# Shaping a helical minibinder against a DUF1971 protein

The target is a DUF1971 domain-containing protein: MSDPDIQVSRAQPYRSTPIFDENSLPVALRERHDTKPGVWGLIRVLEGRLKLTILDPLYEAILEPDRPGVVIPQQPHFVTPIGAMKMQVDFYKEPPSTEP

The starting design is an 80-residue minibinder: GGEEEEEERRWEEFVRLYEELFRRAKRAAKRSPDELRRLLREIKELKRSLRNSEDAKEFRMFLLGLIQYIERVLEELERR

Predicted starting complex, target first:
């Protein structure tokens, strides 16, 4: 029988943004930026869809509630809402777990 | 240790305040442009009051985004 607490023994975020929607997402996050040295970002979509653009190497990913994005320390990137959405970024000082 | 934990508590307070301000902005957008203008002034003053606080730098960025949202809504409402 699965135990809902089994997923616990992993990295915990030290900081999280507010929940943003397509209206409140700051312009700075829609433009090229990166995290501080030693800081990973876990980009979670709570509702809707969000495009993550990674600039080096260049690729795009569509994020959804069941498909978060990860940015590694100092990785240049930005995000673009695709219609109505809600999202939040969790910051970690070690690699986050992406397992359900 | 204790300084880092205090910084994270202050960060969480900023996040809660931001979320409250955003909820108020959405509510005001449905009720009255005058309420929205008053809220806009309040948020601008809050941002200004934090201009010299290093631990509020990200929060000031969040407030700027909220200011921009409110200004967009007011433009739409006044255009009709």
């Amino acid at each position: 029988m699965s135990d809902p607490d089994i997923q616990v023994s992993r990295a915990q975020p030290y900081r999280s943004t507010p929940i943003f929607d397509e209206n409140s997402l700051p312009v700075a996050l829609r433009e090229r930026h990166d995290t501080k040295p030693g800081v990973w970002g876990l980009i979670r979509v709570l509702e809707g869809r969000l495009k993550l653009t990674i600039l080096d190497p260049l690729y795009e990913a569509i994020l959804e509630p069941d498909r978060p994005g990860v940015v590694i320390p100092q990785q240049p990137h930005f995000v673009t809402p695709i219609g109505a959405m809600k999202m939040q970024v969790d910051f970690y000082k070690e690699p986050p777990s992406t397992e359900p | 240790g204790g300084e880092e934990e205090e910084e994270e508590r202050r960060w969480e307070e900023f996040v809660r305040l931001y979320e409250e301000l955003f909820r108020r902005a959405k509510r005001a957008a449905k009720r009255s442009p005058d309420e929205l203008r008053r809220l806009l002034r309040e948020i601008k003053e809050l941002k200004r009051s934090l201009r010299n606080s290093e631990d509020a730098k990200e929060f000031r960025m969040f407030l700027l985004g909220l200011i921009q949202y409110i200004e967009r809504v007011l433009e739409e409402l006044e255009r009709r």

The site runs from a strand of the target (Tyr14, Arg15 and Ser16), through a loop carrying Pro18, Phe20, Asp21, Asn23 and Ser24, to Ala28 in a helix. The binder's first helix lies along the strand and loop, while its third helix meets the loop and Ala28.

All structures and binding outcomes here are predictions from modeled complexes, not measurements. Each mutant is made from the running best and compared with it.

## Across the first and third helices

Tyr18 to Phe together with Arg72 to Tyr likely gives a poorer binder than the starting design. Originally, the binder's Tyr18 rests against the target's Pro18 and Phe20, and its Arg72 hydrogen-bonds to the backbone of target Asn23. The pair removes a hydroxyl from one position and a long, charged donor from the other. The mutant cannot be placed reliably on the target, and either substitution could be responsible, so neither is kept.

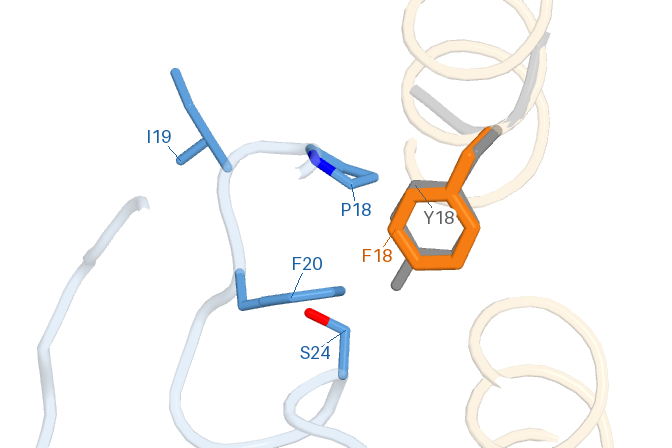
Binder Tyr18 to Phe, with the old side chain in gray, the new one in orange, and target Pro18, Ile19, Phe20 and Ser24 in blue. The close-ups each come from a single predicted structure, whose polar contacts are dashed; the text follows the consensus of the predictions, so the two can differ.

The call for Glu7 to Arg is that predicted binding is flat. The binder's Glu7 only grazes target Arg15, which may be why reversing its charge makes little difference. The arginine's own contacts are uncertain, and the starting design stays.

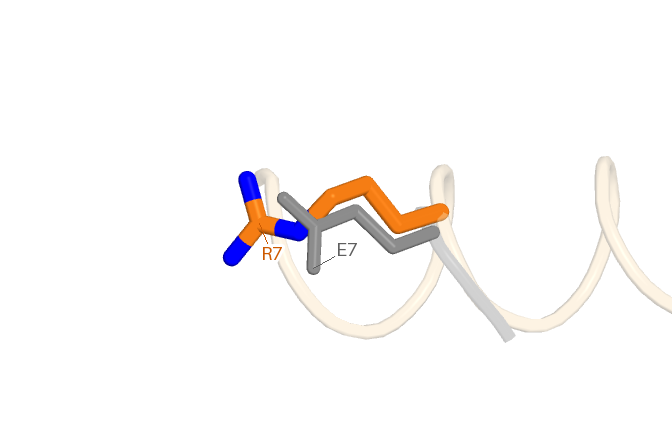
Binder Glu7 to Arg, with no target residue near enough to be drawn.

Should Arg72 to Lys be made, recognition of the target is expected to continue unaltered. Lysine keeps the charge but loses the hydrogen bond to the backbone of target Asn23, while elsewhere binder Lys26 gains a salt bridge with target Asp21. Either the hydrogen bond matters little or the new bridge offsets its loss. Arg72 is retained.

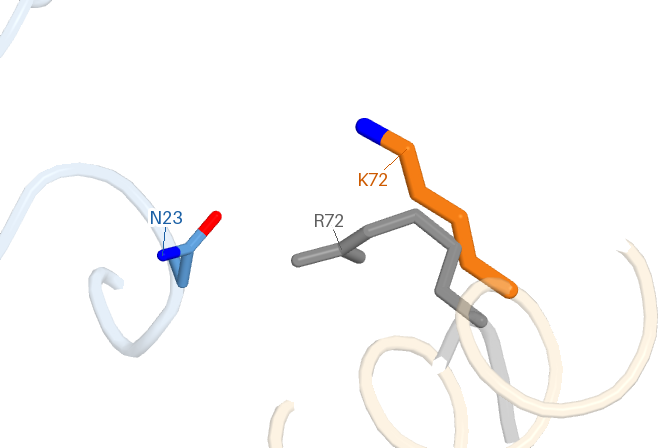
Binder Arg72 to Lys beside target Asn23.

Put simply, Phe62 to Leu is predicted to leave the binder sticking about as tightly as before. The binder's phenylalanine lies against target Thr17, Pro18 and Phe20, and leucine still reaches Pro18 and Phe20. Binder Met61 also loses its contact with target Ala28. A smaller hydrophobic side chain appears adequate here, but it brings no gain and is not adopted.

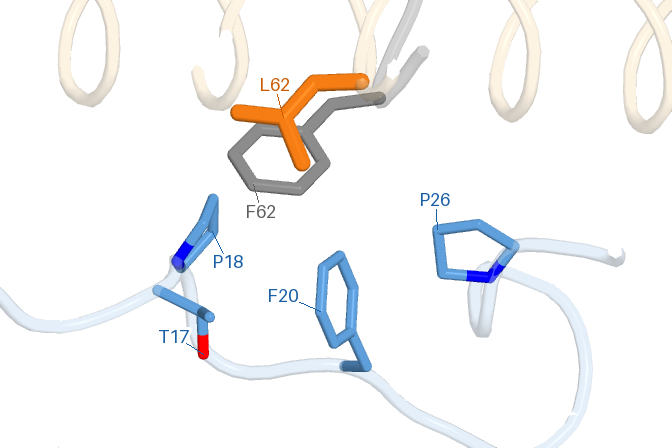
Binder Phe62 to Leu among target Thr17, Pro18, Phe20 and Pro26.

## Facing the target's Pro18

Val15 to Phe likely makes a poorer binder than the running best. The binder's compact valine sits against the ring of target Pro18, whereas the mutant has no dependable modeled placement. Phenylalanine is hydrophobic too, so the likelier problem is that its ring needs more room than this spot offers. Valine stays.

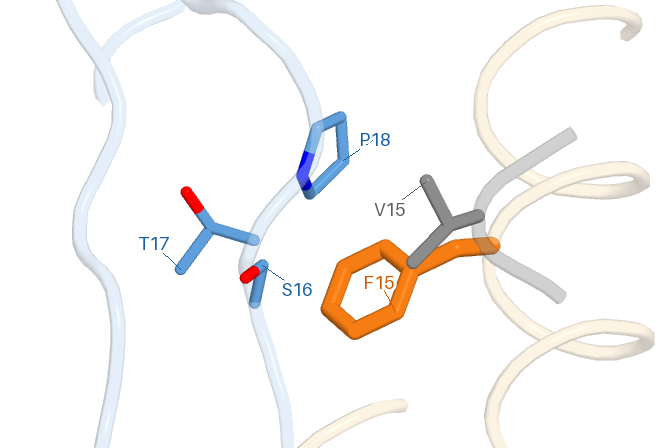
Binder Val15 to Phe opposite target Ser16, Thr17 and Pro18.

For Val15 to Asn, the call is that predicted binding is down, and again the model cannot settle on how the mutant sits. Asparagine is close to valine in size, but its polar amide is a poor partner for the hydrocarbon ring of target Pro18. Together, the two mutants suggest that binder position 15 needs to be both compact and nonpolar, and Val15 remains.

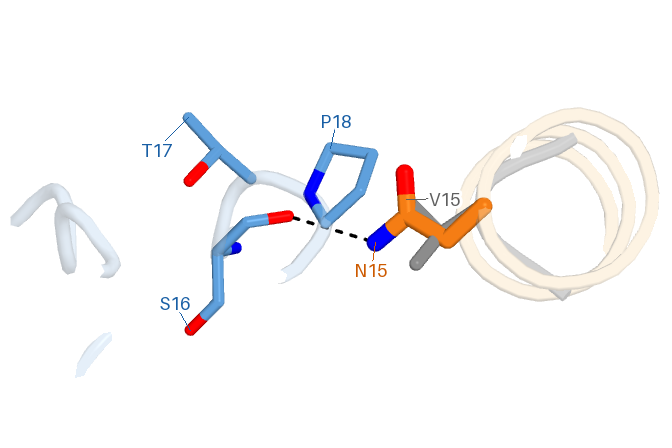
Binder Val15 to Asn opposite target Ser16, Thr17 and Pro18.

## Around the target's Ala28 and the neighboring loop

With Met61 to Glu, recognition of the target is predicted to improve greatly. The binder's methionine leans on target Ala28, while the glutamate only brushes target Pro26 and Ala28, so direct contacts do not explain the gain. One possibility is that a charged, well-hydrated side chain suits this edge of the site better than a greasy one. This mutant becomes the running best.

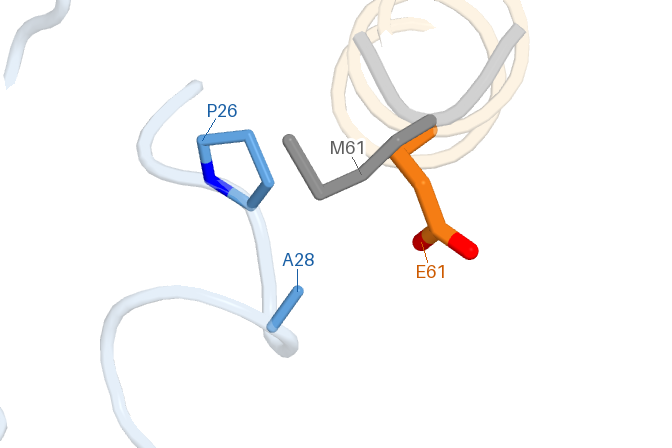
Binder Met61 to Glu near target Pro26 and Ala28.

In short, Glu19 to Ala is expected to make the binder stick less tightly. In the running best, binder Glu19 lies against target Pro18, and alanine keeps no lasting contact. Although glutamate is charged at its tip, its carbon stem can cover nonpolar surface, and alanine probably lacks the reach. Glu19 is kept.

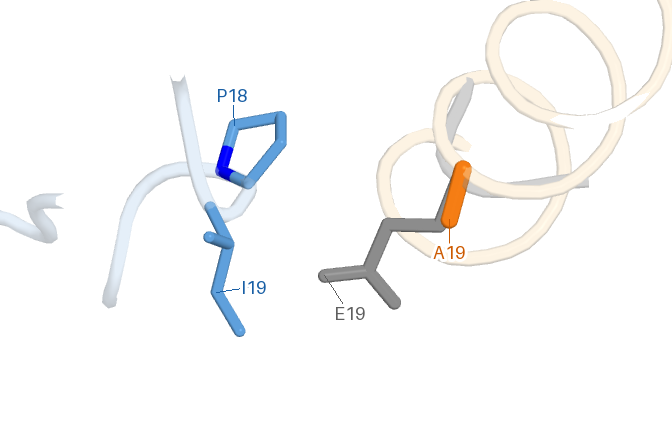
Binder Glu19 to Ala beside target Pro18 and Ile19.

Glu12 to Arg combined with Phe22 to Arg likely yields a far better binder than the running best. Binder Phe22 rests against two polar target residues, Asp21 and Ser24, and arginine replaces that packing with a salt bridge to Asp21. Binder position 12 has no consistent contact before or after. Giving the aspartate a polar partner is an appealing explanation, but the charge reversal at 12 could also contribute, and this mutant cannot separate them. Both substitutions are carried forward.

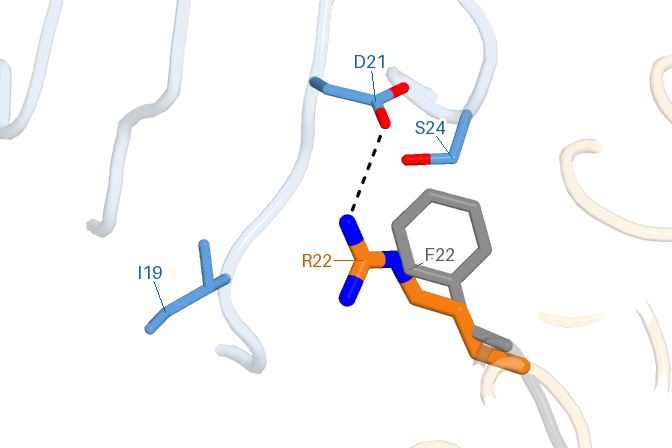
Binder Phe22 to Arg with target Ile19, Asp21 and Ser24.

## Along the target's strand and the binder's third helix

The call for Glu8 to Trp with Glu19 to Ile is that predicted binding is sharply down. In the running best, binder Glu8 lies against target Tyr14 and forms a salt bridge with target Arg15, while binder Glu19 now hydrogen-bonds to the backbone of target Ile19. The replacements lack the carboxylates behind these polar contacts. With no trustworthy arrangement of the mutant complex and two changes at once, the cost cannot be divided, and both are dropped.

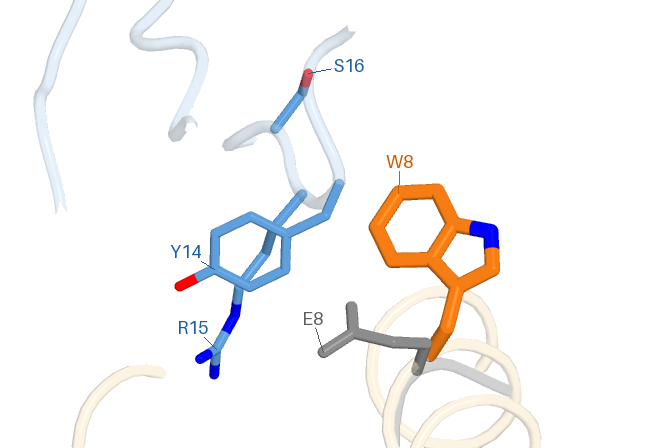
Binder Glu8 to Trp facing target Tyr14, Arg15 and Ser16.

Should Glu19 to Leu and Gly65 to Tyr be made together, recognition is expected to deteriorate badly. Leucine's side chain cannot hydrogen-bond to the backbone of target Ile19. Binder Gly65 already skims target Asn23, Ser24 and Pro26 without a side chain, so a tyrosine there may crowd the loop. Either effect is plausible, but the mutant's placement is too uncertain to tell, and the pair is discarded.

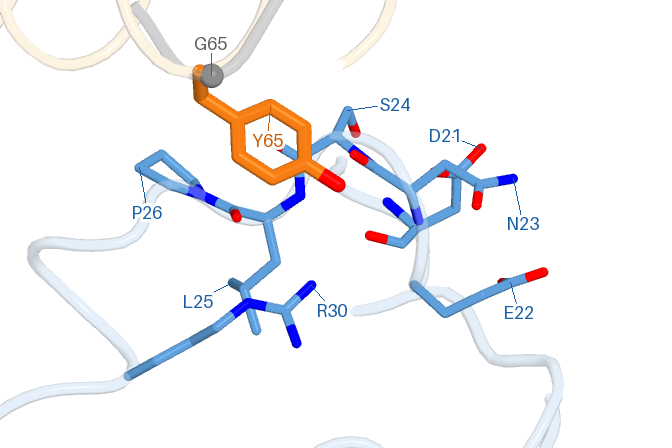
Binder Gly65 to Tyr, laid onto the earlier design's pose, with target Asp21 through Pro26 and Arg30.

Put simply, Glu8 to Arg with Tyr69 to Phe is predicted to make the binder stick much less tightly. Binder Arg8 loses the salt bridge to target Arg15 and only grazes target Tyr14, whereas binder Phe69 meets target Asn23 as the tyrosine does. That points toward the charge reversal, though the missing hydroxyl is not tested alone. New salt bridges from binder Glu4 to target Lys93 and binder Glu58 to target Lys36 do not compensate, and the running best stands.

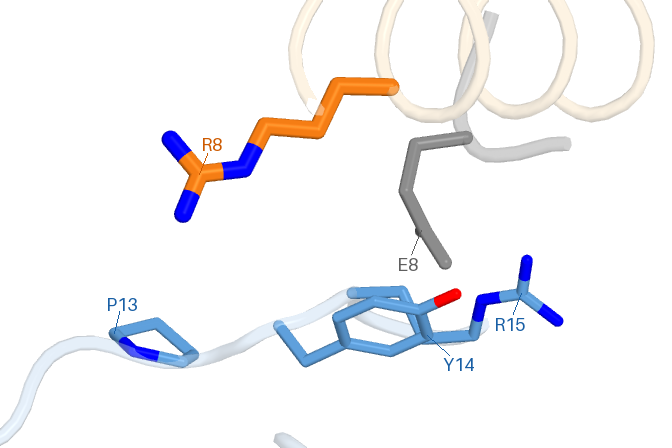
Binder Glu8 to Arg facing target Pro13, Tyr14 and Arg15.

Glu61 to Ala likely gives a poorer binder than the running best. By this stage, binder Glu61 rests against target Ala28, while alanine makes only glancing contact with target Pro26 and Ala28. This suggests that glutamate offers something beyond the removal of methionine, perhaps its combination of reach and charge. It stays in place.

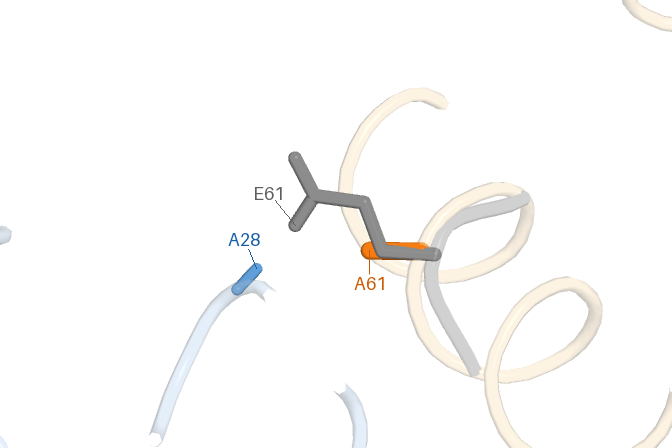
Binder Glu61 to Ala next to target Ala28.

For Trp11 to Gln, the call is a steep fall in predicted binding. The binder's tryptophan does two jobs, laying its broad ring against target Arg15 and Ser16 and hydrogen-bonding to the Ser16 backbone. Glutamine can also donate a hydrogen bond, yet the mutant finds no convincing position on the target. The ring's rigid shape and surface probably matter, and Trp11 is retained.

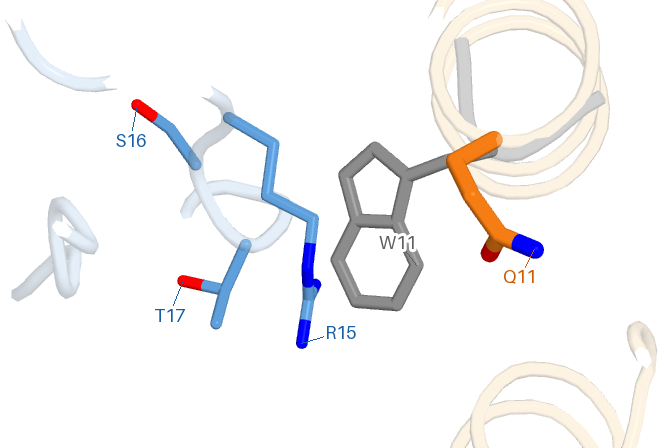
Binder Trp11 to Gln against target Arg15, Ser16 and Thr17.

With Glu61 to Pro, recognition is predicted to deteriorate severely. Like alanine, proline trades the packing against target Ala28 for light contact with Pro26 and Ala28. It also lacks the backbone NH used in helical hydrogen bonding, so strain in the binder's third helix may explain the larger loss. Binder Glu58 gains salt bridges with target Arg15 and Lys36, but they do not rescue the mutant, which is set aside.

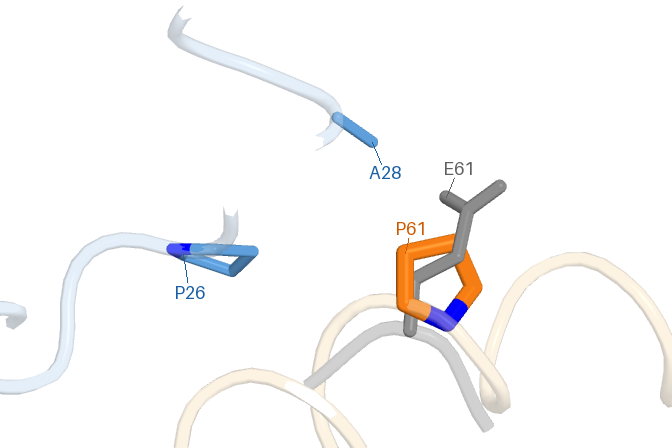
Binder Glu61 to Pro near target Pro26 and Ala28.

In plain terms, Glu8 to Lys is expected to loosen the binder's grip greatly. The salt bridge with target Arg15 disappears, and contact with target Tyr14 dwindles. This time binder position 8 changes alone, so the loss belongs to it. The results with lysine, arginine and tryptophan all fit a need for an acid opposite the target's arginine, and Glu8 stays.

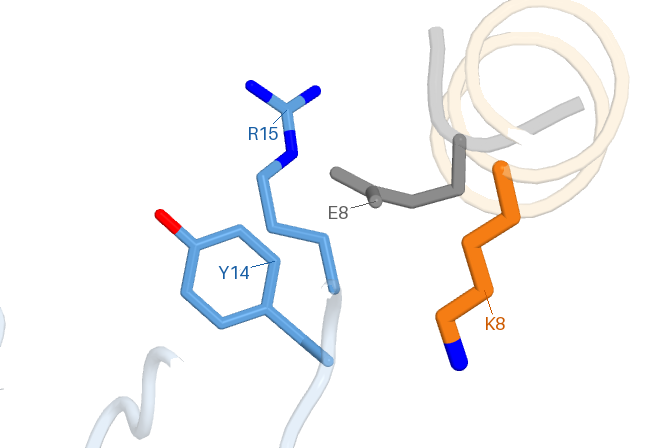
Binder Glu8 to Lys facing target Tyr14 and Arg15.

## Around the target's Phe20 and Asp21

Phe62 to His likely makes a far poorer binder than the running best. Binder Phe62 covers target Pro18 and Phe20, but histidine holds only Phe20. Binder Trp11 also loses its packing against target Ser16, and a new salt bridge from binder Asp55 to target Arg15 does not make up the difference. Since leucine is tolerated in the starting design, hydrophobicity seems to matter more here than an aromatic ring. Phe62 remains.

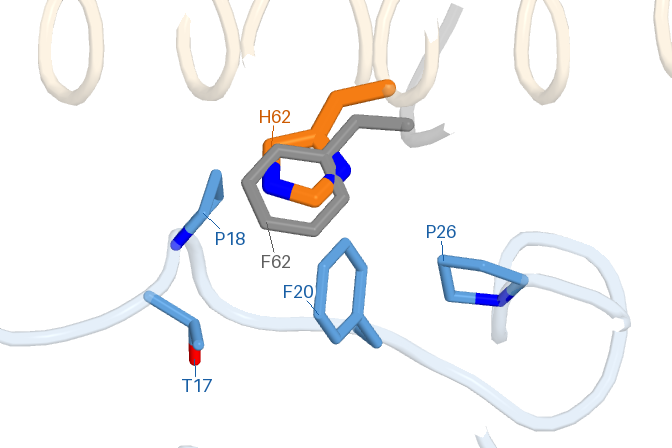
Binder Phe62 to His among target Thr17, Pro18, Phe20 and Pro26.

The call for Arg22 to His is that predicted binding is up. The binder gives up its salt bridge with target Asp21, and the histidine settles against target Ser24, so that bridge appears dispensable. A compact polar ring may fit this polar stretch while having less flexibility to lose than arginine. His22 joins the running best.

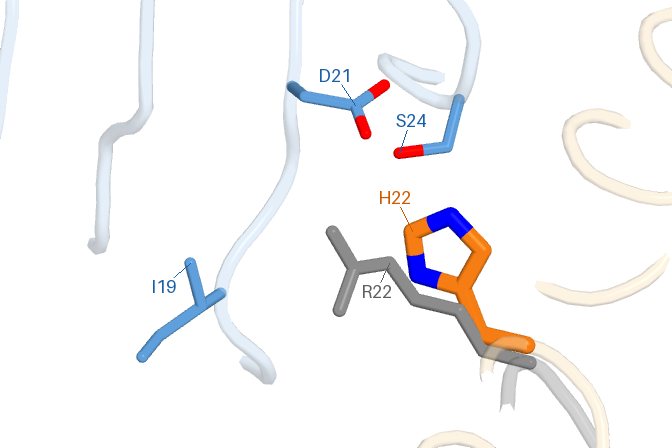
Binder Arg22 to His with target Ile19, Asp21 and Ser24.

Should Tyr18 to His be made, recognition of the target is expected to improve. Histidine keeps the tyrosine's contacts with target Pro18 and Phe20. Elsewhere, binder Glu19 regains its hydrogen bond to the backbone of target Ile19, and binder Asp55 forms salt bridges with target Arg15 and Lys36. The smaller ring may let the helices seat a little differently, bringing those partners together. This substitution is kept.

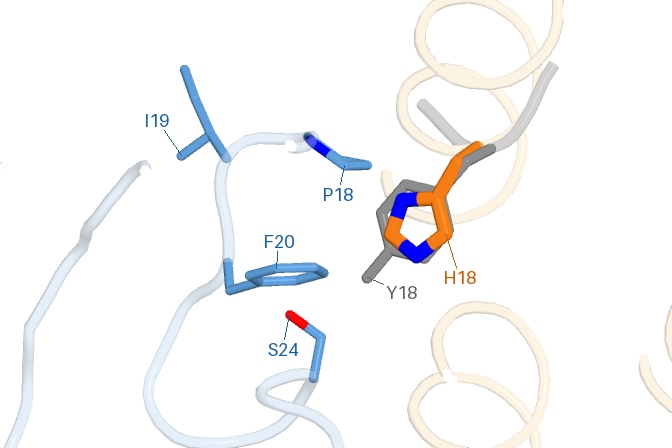
Binder Tyr18 to His with target Pro18, Ile19, Phe20 and Ser24.

## The whole interface

The best design overall is: GGEEEEEERRWREFVRLHEELHRRAKRAAKRSPDELRRLLREIKELKRSLRNSEDAKEFREFLLGLIQYIERVLEELERR

It differs from the start by Glu12 to Arg, Tyr18 to His, Phe22 to His and Met61 to Glu. It is predicted to bind far better than the starting design, and its interface is modeled with confidence.

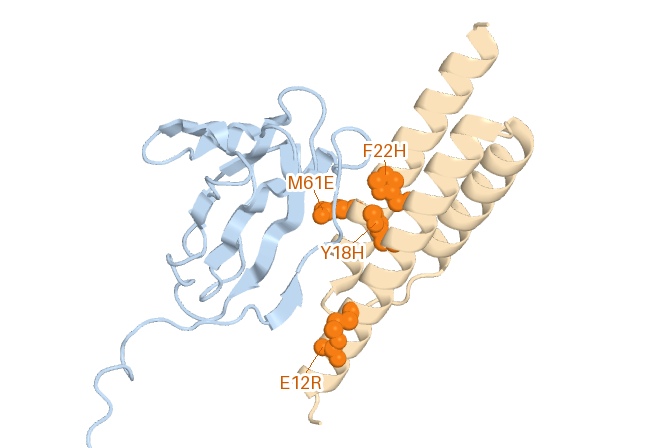
The final complex, with the target in pale blue, the binder in pale orange and the side chains that differ from the start as orange spheres.

Along the target's strand, the predictions favor an acid at binder position 8 to pair with target Arg15, and a tryptophan at 11 to cover the strand and bond to its backbone. Around target Pro18 and Phe20, they favor a compact nonpolar valine at binder position 15, a hydrophobic residue at 62, and histidine over tyrosine at 18. The same patch thus accepts histidine from one binder position and disfavors it from another.

Farther along, the predictions favor polar binder side chains: Glu19 reaching the backbone of target Ile19, Glu61 beside target Ala28, and His22, which in the final model meets target Ser24 and hydrogen-bonds to Asp21. Binder Tyr69 and Arg72 contact target Asn23, with lysine apparently tolerated at 72. Binder Glu54 and Asp55 add salt bridges to the target's basic residues, though neither is tested by substitution.

The predictions argue against a positive charge at binder position 8, loss of the ring at 11, bulk or polarity at 15, a shortened side chain at 19, a polar ring at 62, and alanine or especially proline at 61. Bulk at 65 and greasy residues at 19 are suspect too, though seen only in paired substitutions. Extra salt bridges elsewhere do not appear to repay the loss of a central contact.